# Shaping a minibinder for a pyruvate formate-lyase activating enzyme

The starting design is a 63-residue minibinder that rests three strands and a loop against a mostly helical patch of its target, pyruvate formate-lyase 1-activating enzyme from Chloroflexota. Nothing here is measured: the structures and outcomes all come from structure prediction.

Target: MELLREIERDTPFYDTSGGGVTFSGGEPLLQAEFLAAALRACREWEIHTVVDTCGYAPWEAFEGLRRDVQLFLYDLKLLDDDRHVRYTGVSNALILRNLRILSERGARIIVRVPLIPGVNDDVESLQQLGAFMASLPQRHPVELLRYHDIAGAKYAALGREYLLAGVPVPAPEALEAVCRTLEACGIEVRLPQ

Starting design: MEKLIVDLLAYVEDGEKLLKITFHNEDGNRLKTEIVPSKVPNAVNAYDVDSEEELEEILKEYI

Here is the predicted structure of the unmutated complex.
């Protein structure tokens, strides 16, 4: 029973709307074989497929399924590796490298950035994000997310140690300033809805 | 040389341009970090690196 609940906890979550399927939840690439089979089934039925990932997986997991994914929603938090380890517990090296390879392979990607006040909303952090995005072989849009818009499940393990429960939602003026900073780096920025 | 993932972060601290070079194994586990003078003030990249020659070529833009 407990093992089955652990498996169910890690099973990719999907949502069907607007004629497509989005695979999300915790990290869908943790169940790469299941995800690959589900994506193949969607392709046979001509269903538009989206994968929501943090990118922390071996490249082989991406390689095994990327051709059946029509859109990657790819989360980035911090570009400084030391800070990424401090706030999330893991290095961003796989995350950054996998995003570069996906871009090189022609994947359609929207990069999603949760804005966490006091963590990644300063000018230096935004300029690091912009520099990385500009270095990719394709131009990808960046969608900003408000911290509270991200369901707690995805960040519960990471946020418990390093995110304050009282972290405020960014004011609209702060979001516009972030948007201008990233646009100055040549990035198409999408504001949260 | 074993295959590595090399993370590069160029930044400015106290008026000095620095490059933080972080080496990771293929599994993404950090092996070591070095900080050296940089000729650029702002850059972020991550590369697969298979040889010392490839590393030197990549670093020419930064050091």
């Amino acid at each position: 029973m407990e093992l089955l609940r652990e498996i169910e906890r890690d099973t990719p979550f999907y949502d069907t709307s607007g004629g497509g399927v989005t695979f999300s939840g915790g990290e869908p690439l943790l169940q790469a074989e299941f995800l690959a089979a589900a994506l193949r089934a969607c392709r046979e039925w001509e269903i538009h497929t989206v994968v929501d990932t943090c990118g922390y997986a071996p490249w082989e997991a991406f390689e095994g399924l990327r051709r059946d994914v029509q859109l990657f929603l790819y989360d980035l938090k911090l570009l400084d590796d030391d800070r990424h380890v401090r706030y999330t517990g893991v290095s961003n090296a796989l995350i950054l490298r996998n995003l570069r390879i996906l871009s090189e392979r022609g994947a359609r990607i929207i990069v999603r950035v949760p804005l966490i006040p006091g963590v990644n909303d300063d000018v230096e952090s935004l300029q690091q994000l912009g520099a990385f995005m500009a270095s990719l072989p394709q131009r990808h849009p960046v969608e900003l997310l408000r911290y509270h818009d991200i369901a707690g499940a995805k960040y519960a393990a990471l946020g418990r140690e390093y995110l304050l429960a009282g972290v405020p939602v960014p004011a609209p003026e702060a979001l516009e300033a972030v948007c201008r900073t990233l646009e100055a780096c040549g990035i198409e920025v999408r504001l949260p809805q | 040389m074993e295959k590595l993932i090399v993370d590069l972060l160029a930044y400015v601290e106290d008026g000095e341009k620095l490059l933080k070079i972080t080496f990771h194994n293929e599994d993404g586990n950090r092996l070591k970090t070095e900080i050296v003078p940089s000729k650029v003030p702002n850059a972020v990249n991550a590369y697969d690196v298979d040889s010392e020659e490839e590393l030197e070529e990549i670093l020419k833009e930064y050091i």

On one side, binder K20, H24 and R30 make polar contacts with the target's acidic run of D80, D81 and D82, with binder D7 and L9 nearby. On the other, binder I5 and the strand carrying V44, N45, A46 and D48 meet a mix of nonpolar and basic target residues. Each round makes one change to the running best, initially the starting design.

## Nonpolar contacts on strands 4 and 1

Q: Does V to I at position 44 disrupt the binder's association with the target?

A: Yes, the predicted association is badly disrupted, and the change is dropped. Binder V44 nestles against target L79, Q128 and F132, whereas the variant has no reliable pose. Isoleucine adds only one carbon, which suggests a site with little spare room.

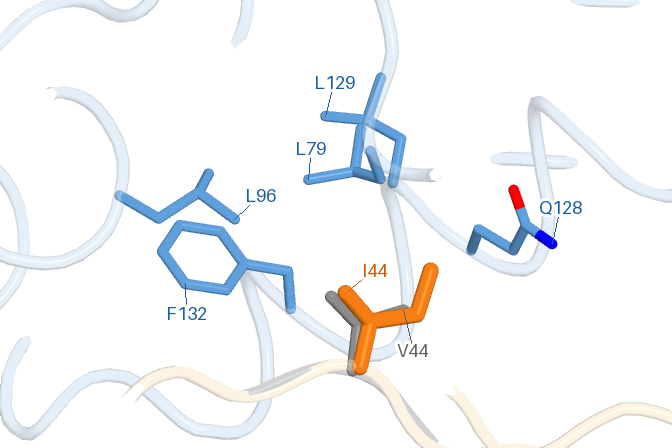
V to I at position 44 is overlaid on the earlier pose near target L79, Q128 and F132, with the old side chain gray, the new one orange and target residues blue. Each close-up shows one of several predicted models, with close polar atoms joined by dashes; the text goes by what most predictions agree on, which may be fewer bonds.

Q: I'm curious: does I to R at position 5 leave the target bound more firmly than the running best does?

A: No, far less firmly in the prediction, so I5 stays. It lies against target A93 and R97, and with arginine the binder cannot be placed with confidence. A positive charge beside R97 is probably a poor substitute for nonpolar packing.

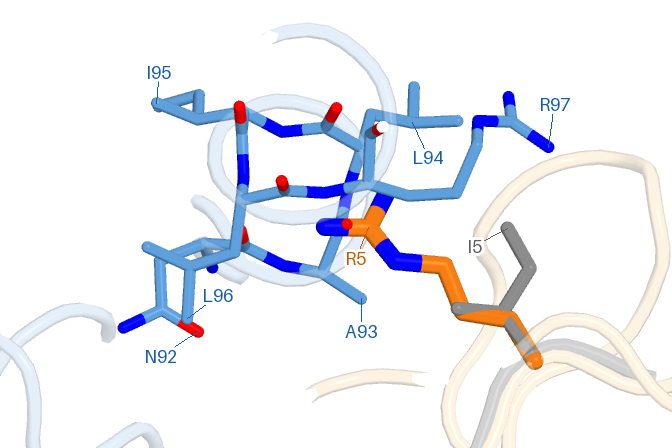
I to R at position 5 is overlaid on the earlier pose beside target A93, L94 and R97.

## The loop facing target D81 and D82

Q: Any binding penalty from R to V at position 30?

A: Yes, a large predicted penalty. Binder R30 forms salt bridges with target D81 and D82. Short, uncharged valine can supply neither, and no dependable pose emerges.

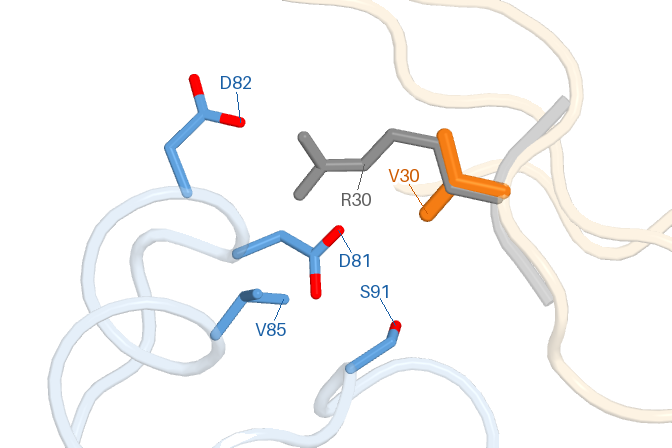
R to V at position 30 is overlaid on the earlier pose near target D81, D82, V85 and S91.

Q: Does R to Q at position 30 disrupt the association?

A: Yes, severely, according to the model, and the pose is again uncertain. Glutamine can donate hydrogen bonds, but neutral polarity seems insufficient for these target aspartates.

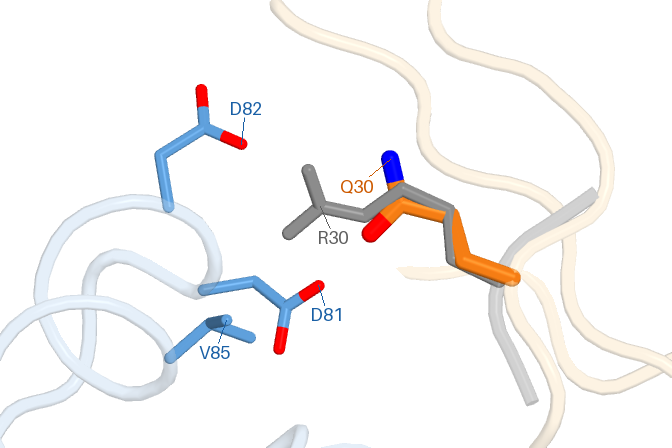
R to Q at position 30 is overlaid on the earlier pose near target D81, D82 and V85.

Q: I'd appreciate your insight: does R to Y at position 30 hold the target more firmly than the running best?

A: No, the computed hold is much weaker, with no trustworthy pose. Tyrosine offers reach and a hydroxyl, but its ring is rigid and it has no positive charge to pair with the aspartates.

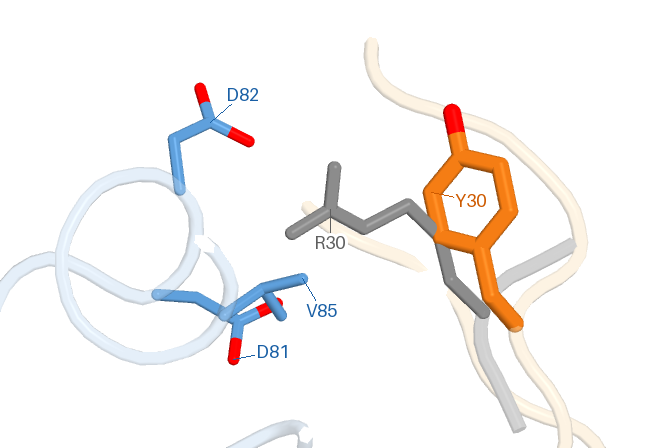
R to Y at position 30 is overlaid on the earlier pose near target D81, D82 and V85.

Q: Is there a binding penalty for R to K at position 30?

A: Yes, a heavy one is predicted, and R30 stays. Lysine keeps the charge yet also fails to give a convincing pose. Taken together, these variants suggest that spanning target D81 and D82 takes arginine's long reach and broad, charged guanidinium group.

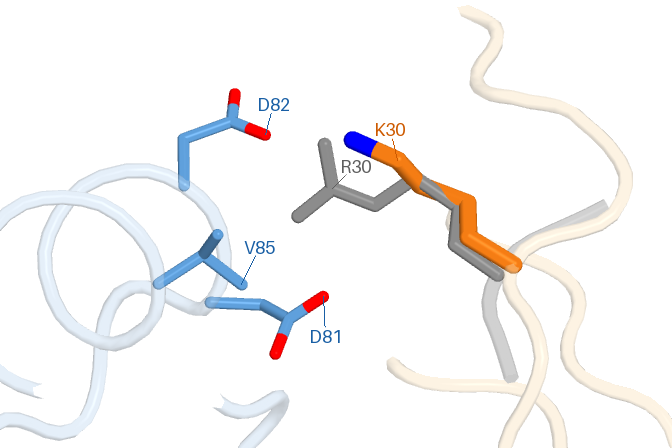
R to K at position 30 is overlaid on the earlier pose near target D81, D82 and V85.

## Along the target helix from A93 to R100

Q: Does A to V at position 46 disrupt the association?

A: No, association is predicted to be strongly promoted, and this becomes the running best. Binder A46 touches target L96 and hydrogen-bonds through its backbone to R100. Valine keeps both and also packs against R97 and R100, likely filling space that alanine leaves empty. It also suits a strand well. Elsewhere, binder R30 gains a hydrogen bond to the backbone of target D81, while binder I5 loses touch with target A93.

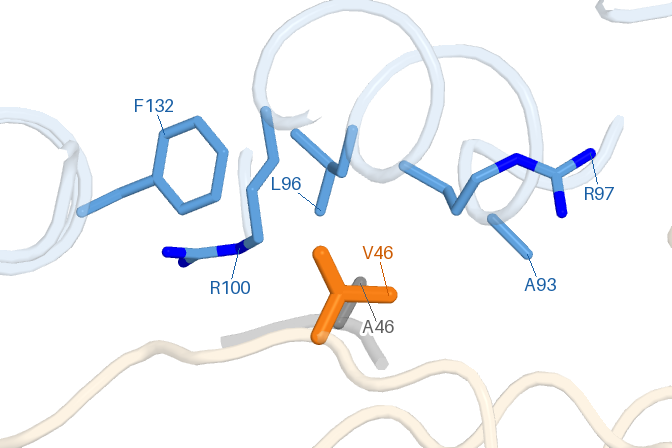
A to V at position 46 is shown with target L96, R97, R100 and F132.

Q: I wonder, does D to S at position 27 leave the target bound more firmly than the running best does?

A: No, about as firmly in the model, so the change is not kept. Either side chain on this binder loop only grazes target L94, which probably leaves little to gain or lose.

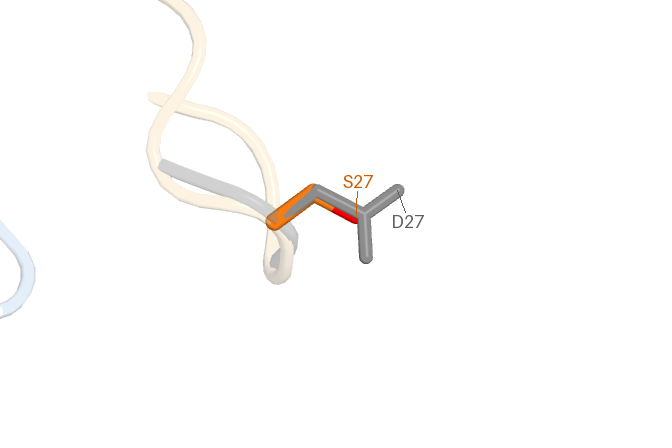
D to S at position 27 is shown, with no target residue close enough to draw.

Q: Any binding penalty from H to L at position 24?

A: Yes, a steep computed penalty, and H24 is retained. It hydrogen-bonds to target D81 and S91 and leans on A93. Leucine preserves only the A93 contact, so the histidine's value appears to lie in its polar ring nitrogens.

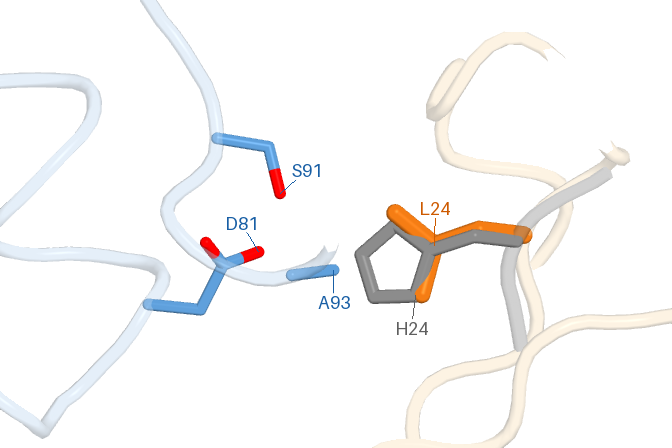
H to L at position 24 is shown with target D81, S91 and A93.

Q: Does D to Q at position 48 disrupt the association?

A: Yes, the modelled association is weakened, and D48 stays. Its packing and salt bridge with target R97 give way to a hydrogen bond from neutral glutamine, plausibly a poorer match for arginine. Binder I5 regains target A93 and binder V46 reaches target F132, but binder R30 loses its bond to the D81 backbone.

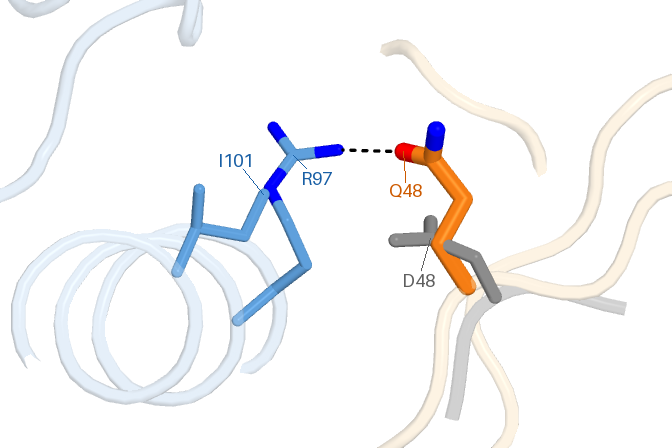
D to Q at position 48 is shown with target R97 and I101.

Q: I'm curious whether I to Q at position 5 binds the target more firmly than the running best. Does it?

A: No, it is expected to bind far less firmly, and is set aside. Binder I5 rests on target R97, while glutamine touches both R97 and A93 and hydrogen-bonds to the A93 backbone. Binder D7 moves away from target D81, and binder R30 loses its bond to that residue's backbone. These contacts do not readily explain so large a drop, though a polar amide may be costly to bury here.

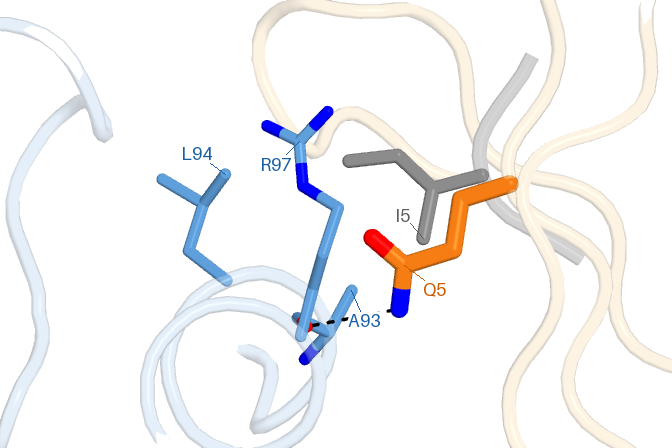
I to Q at position 5 is shown with target A93, L94 and R97.

Q: Any binding penalty from V to I at position 46?

A: None is predicted, and no bonus either, so V46 remains. Isoleucine keeps valine's contacts and adds target A93, while binder D7 shifts away from target D81. Valine seems already to fill the space that matters.

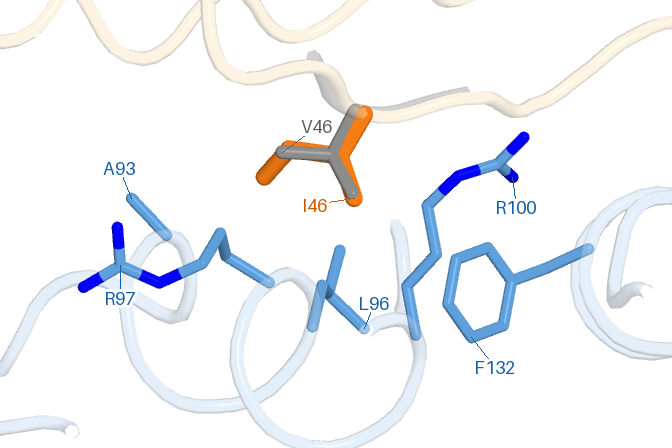
V to I at position 46 is shown with target A93, L96, R97, R100 and F132.

## Across the binder's sheet

Q: Does T to Q at position 22 disrupt the association?

A: No, the model has association promoted, and Q22 joins V46 in the running best. Binder T22 scarcely reaches target D81, whereas the longer glutamine hydrogen-bonds to D82. That new bond probably outweighs the loss of binder R30's bond to the D81 backbone.

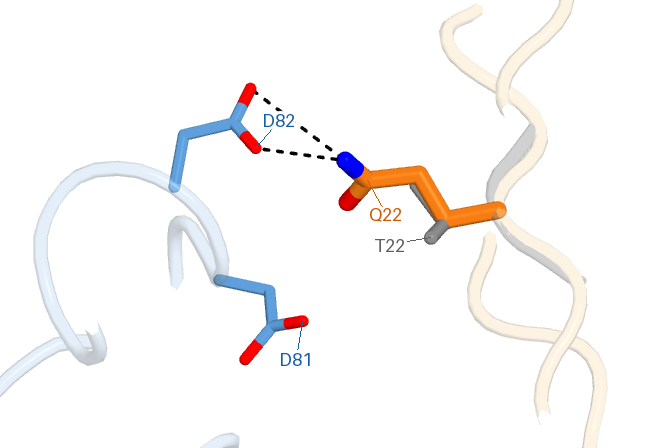
T to Q at position 22 is shown with target D81 and D82.

Q: I'd welcome your view: does V to F at position 44 leave the target bound more firmly than the running best does?

A: No, predicted binding is far weaker, and V44 stays. Its fit against target L79, Q128 and F132 gives way to an uncertain pose. As with isoleucine, the larger side chain probably crowds the site.

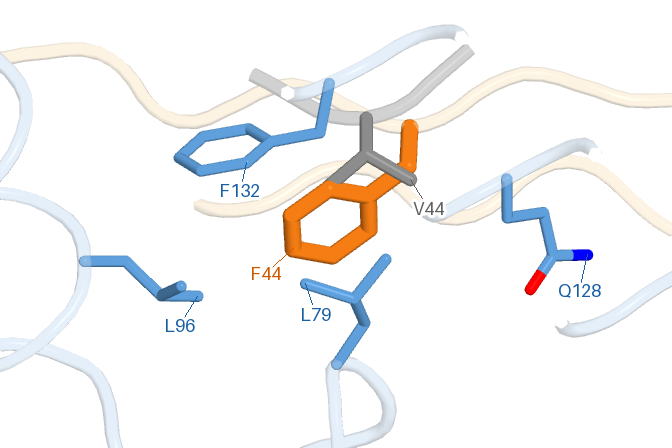
V to F at position 44 is shown with target L79, L96, Q128 and F132.

Q: Any binding penalty from I to M at position 5?

A: Yes, the model gives a penalty, so the change is discarded. In the running best, binder I5 touches target A93 and R97; methionine does the same and adds L94. It costs less than arginine or glutamine, which fits a preference for nonpolar residues. Its flexible, unbranched chain may still suit the strand less well than isoleucine.

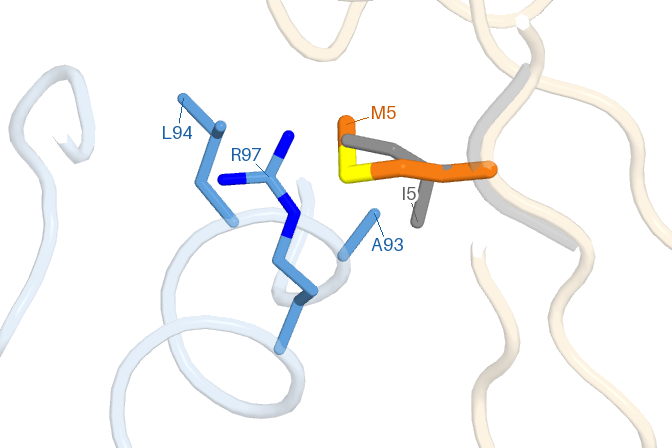
I to M at position 5 is shown with target A93, L94 and R97.

Q: Does D to W at position 48 disrupt the association?

A: Yes, it is greatly disrupted in the prediction, which finds no credible pose, and D48 is kept. Like glutamine, tryptophan cannot form the salt bridge to target R97, and its bulk may add to the cost.

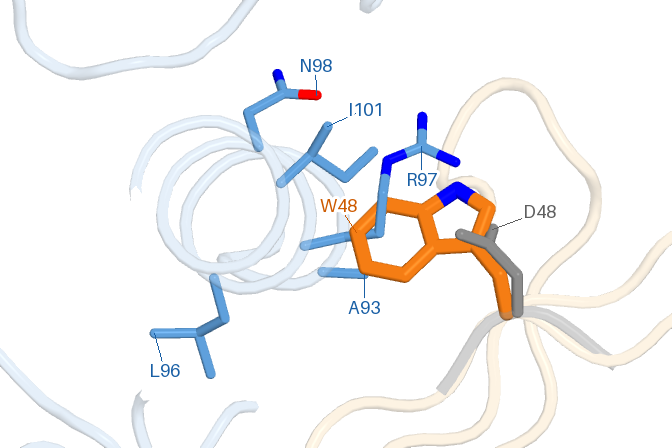
D to W at position 48 is overlaid on the earlier pose near target L96, R97 and I101.

Q: I'm curious: does D to T at position 7 leave the target bound more firmly than the running best does?

A: Yes, more firmly by prediction, and T7 is carried forward. Binder D7 puts a negative charge close to target D81. Neutral threonine removes that like-charge pairing and packs against target A93, and either effect may contribute.

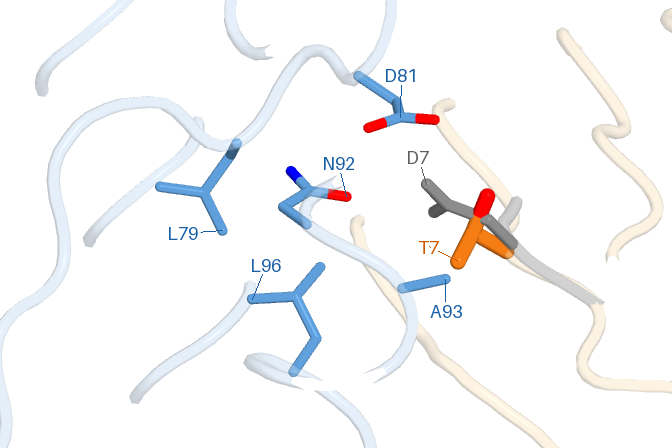
D to T at position 7 is shown with target D81, A93 and L96.

## What this target wants

The overall best combines A to V at position 46, T to Q at position 22 and D to T at position 7. It has a confidently modelled interface and is predicted to bind far better than the starting design.

Final design: MEKLIVTLLAYVEDGEKLLKIQFHNEDGNRLKTEIVPSKVPNAVNVYDVDSEEELEEILKEYI

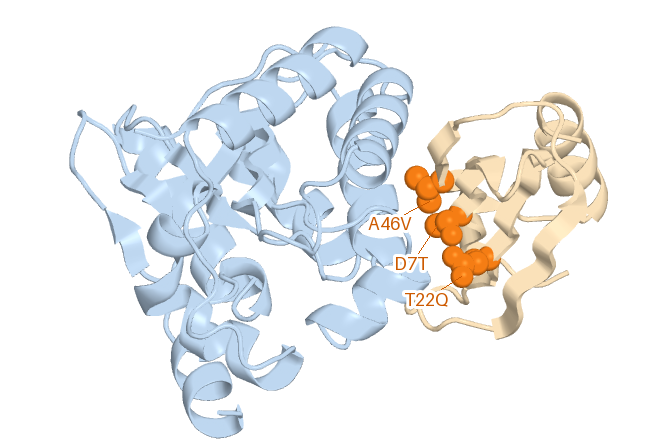
The whole final complex is shown with the target pale blue, the binder pale orange and the changed side chains as orange spheres.

Facing the target's aspartates, the predictions favor arginine specifically at binder position 30, hydrogen-bonding histidine at 24, glutamine at 22 and neutral threonine at 7. Facing target R97, they favor aspartate at 48. Binder K20, L9 and N45 also contact the target, but no round tests them.

For packing, the predictions favor branched nonpolar side chains sized to each site: isoleucine at 5, valine at 44, and valine or isoleucine at 46. They argue against enlarging position 44, putting polar residues at 5, leaving a negative charge beside target D81, or giving up the salt bridges at 30 and 48.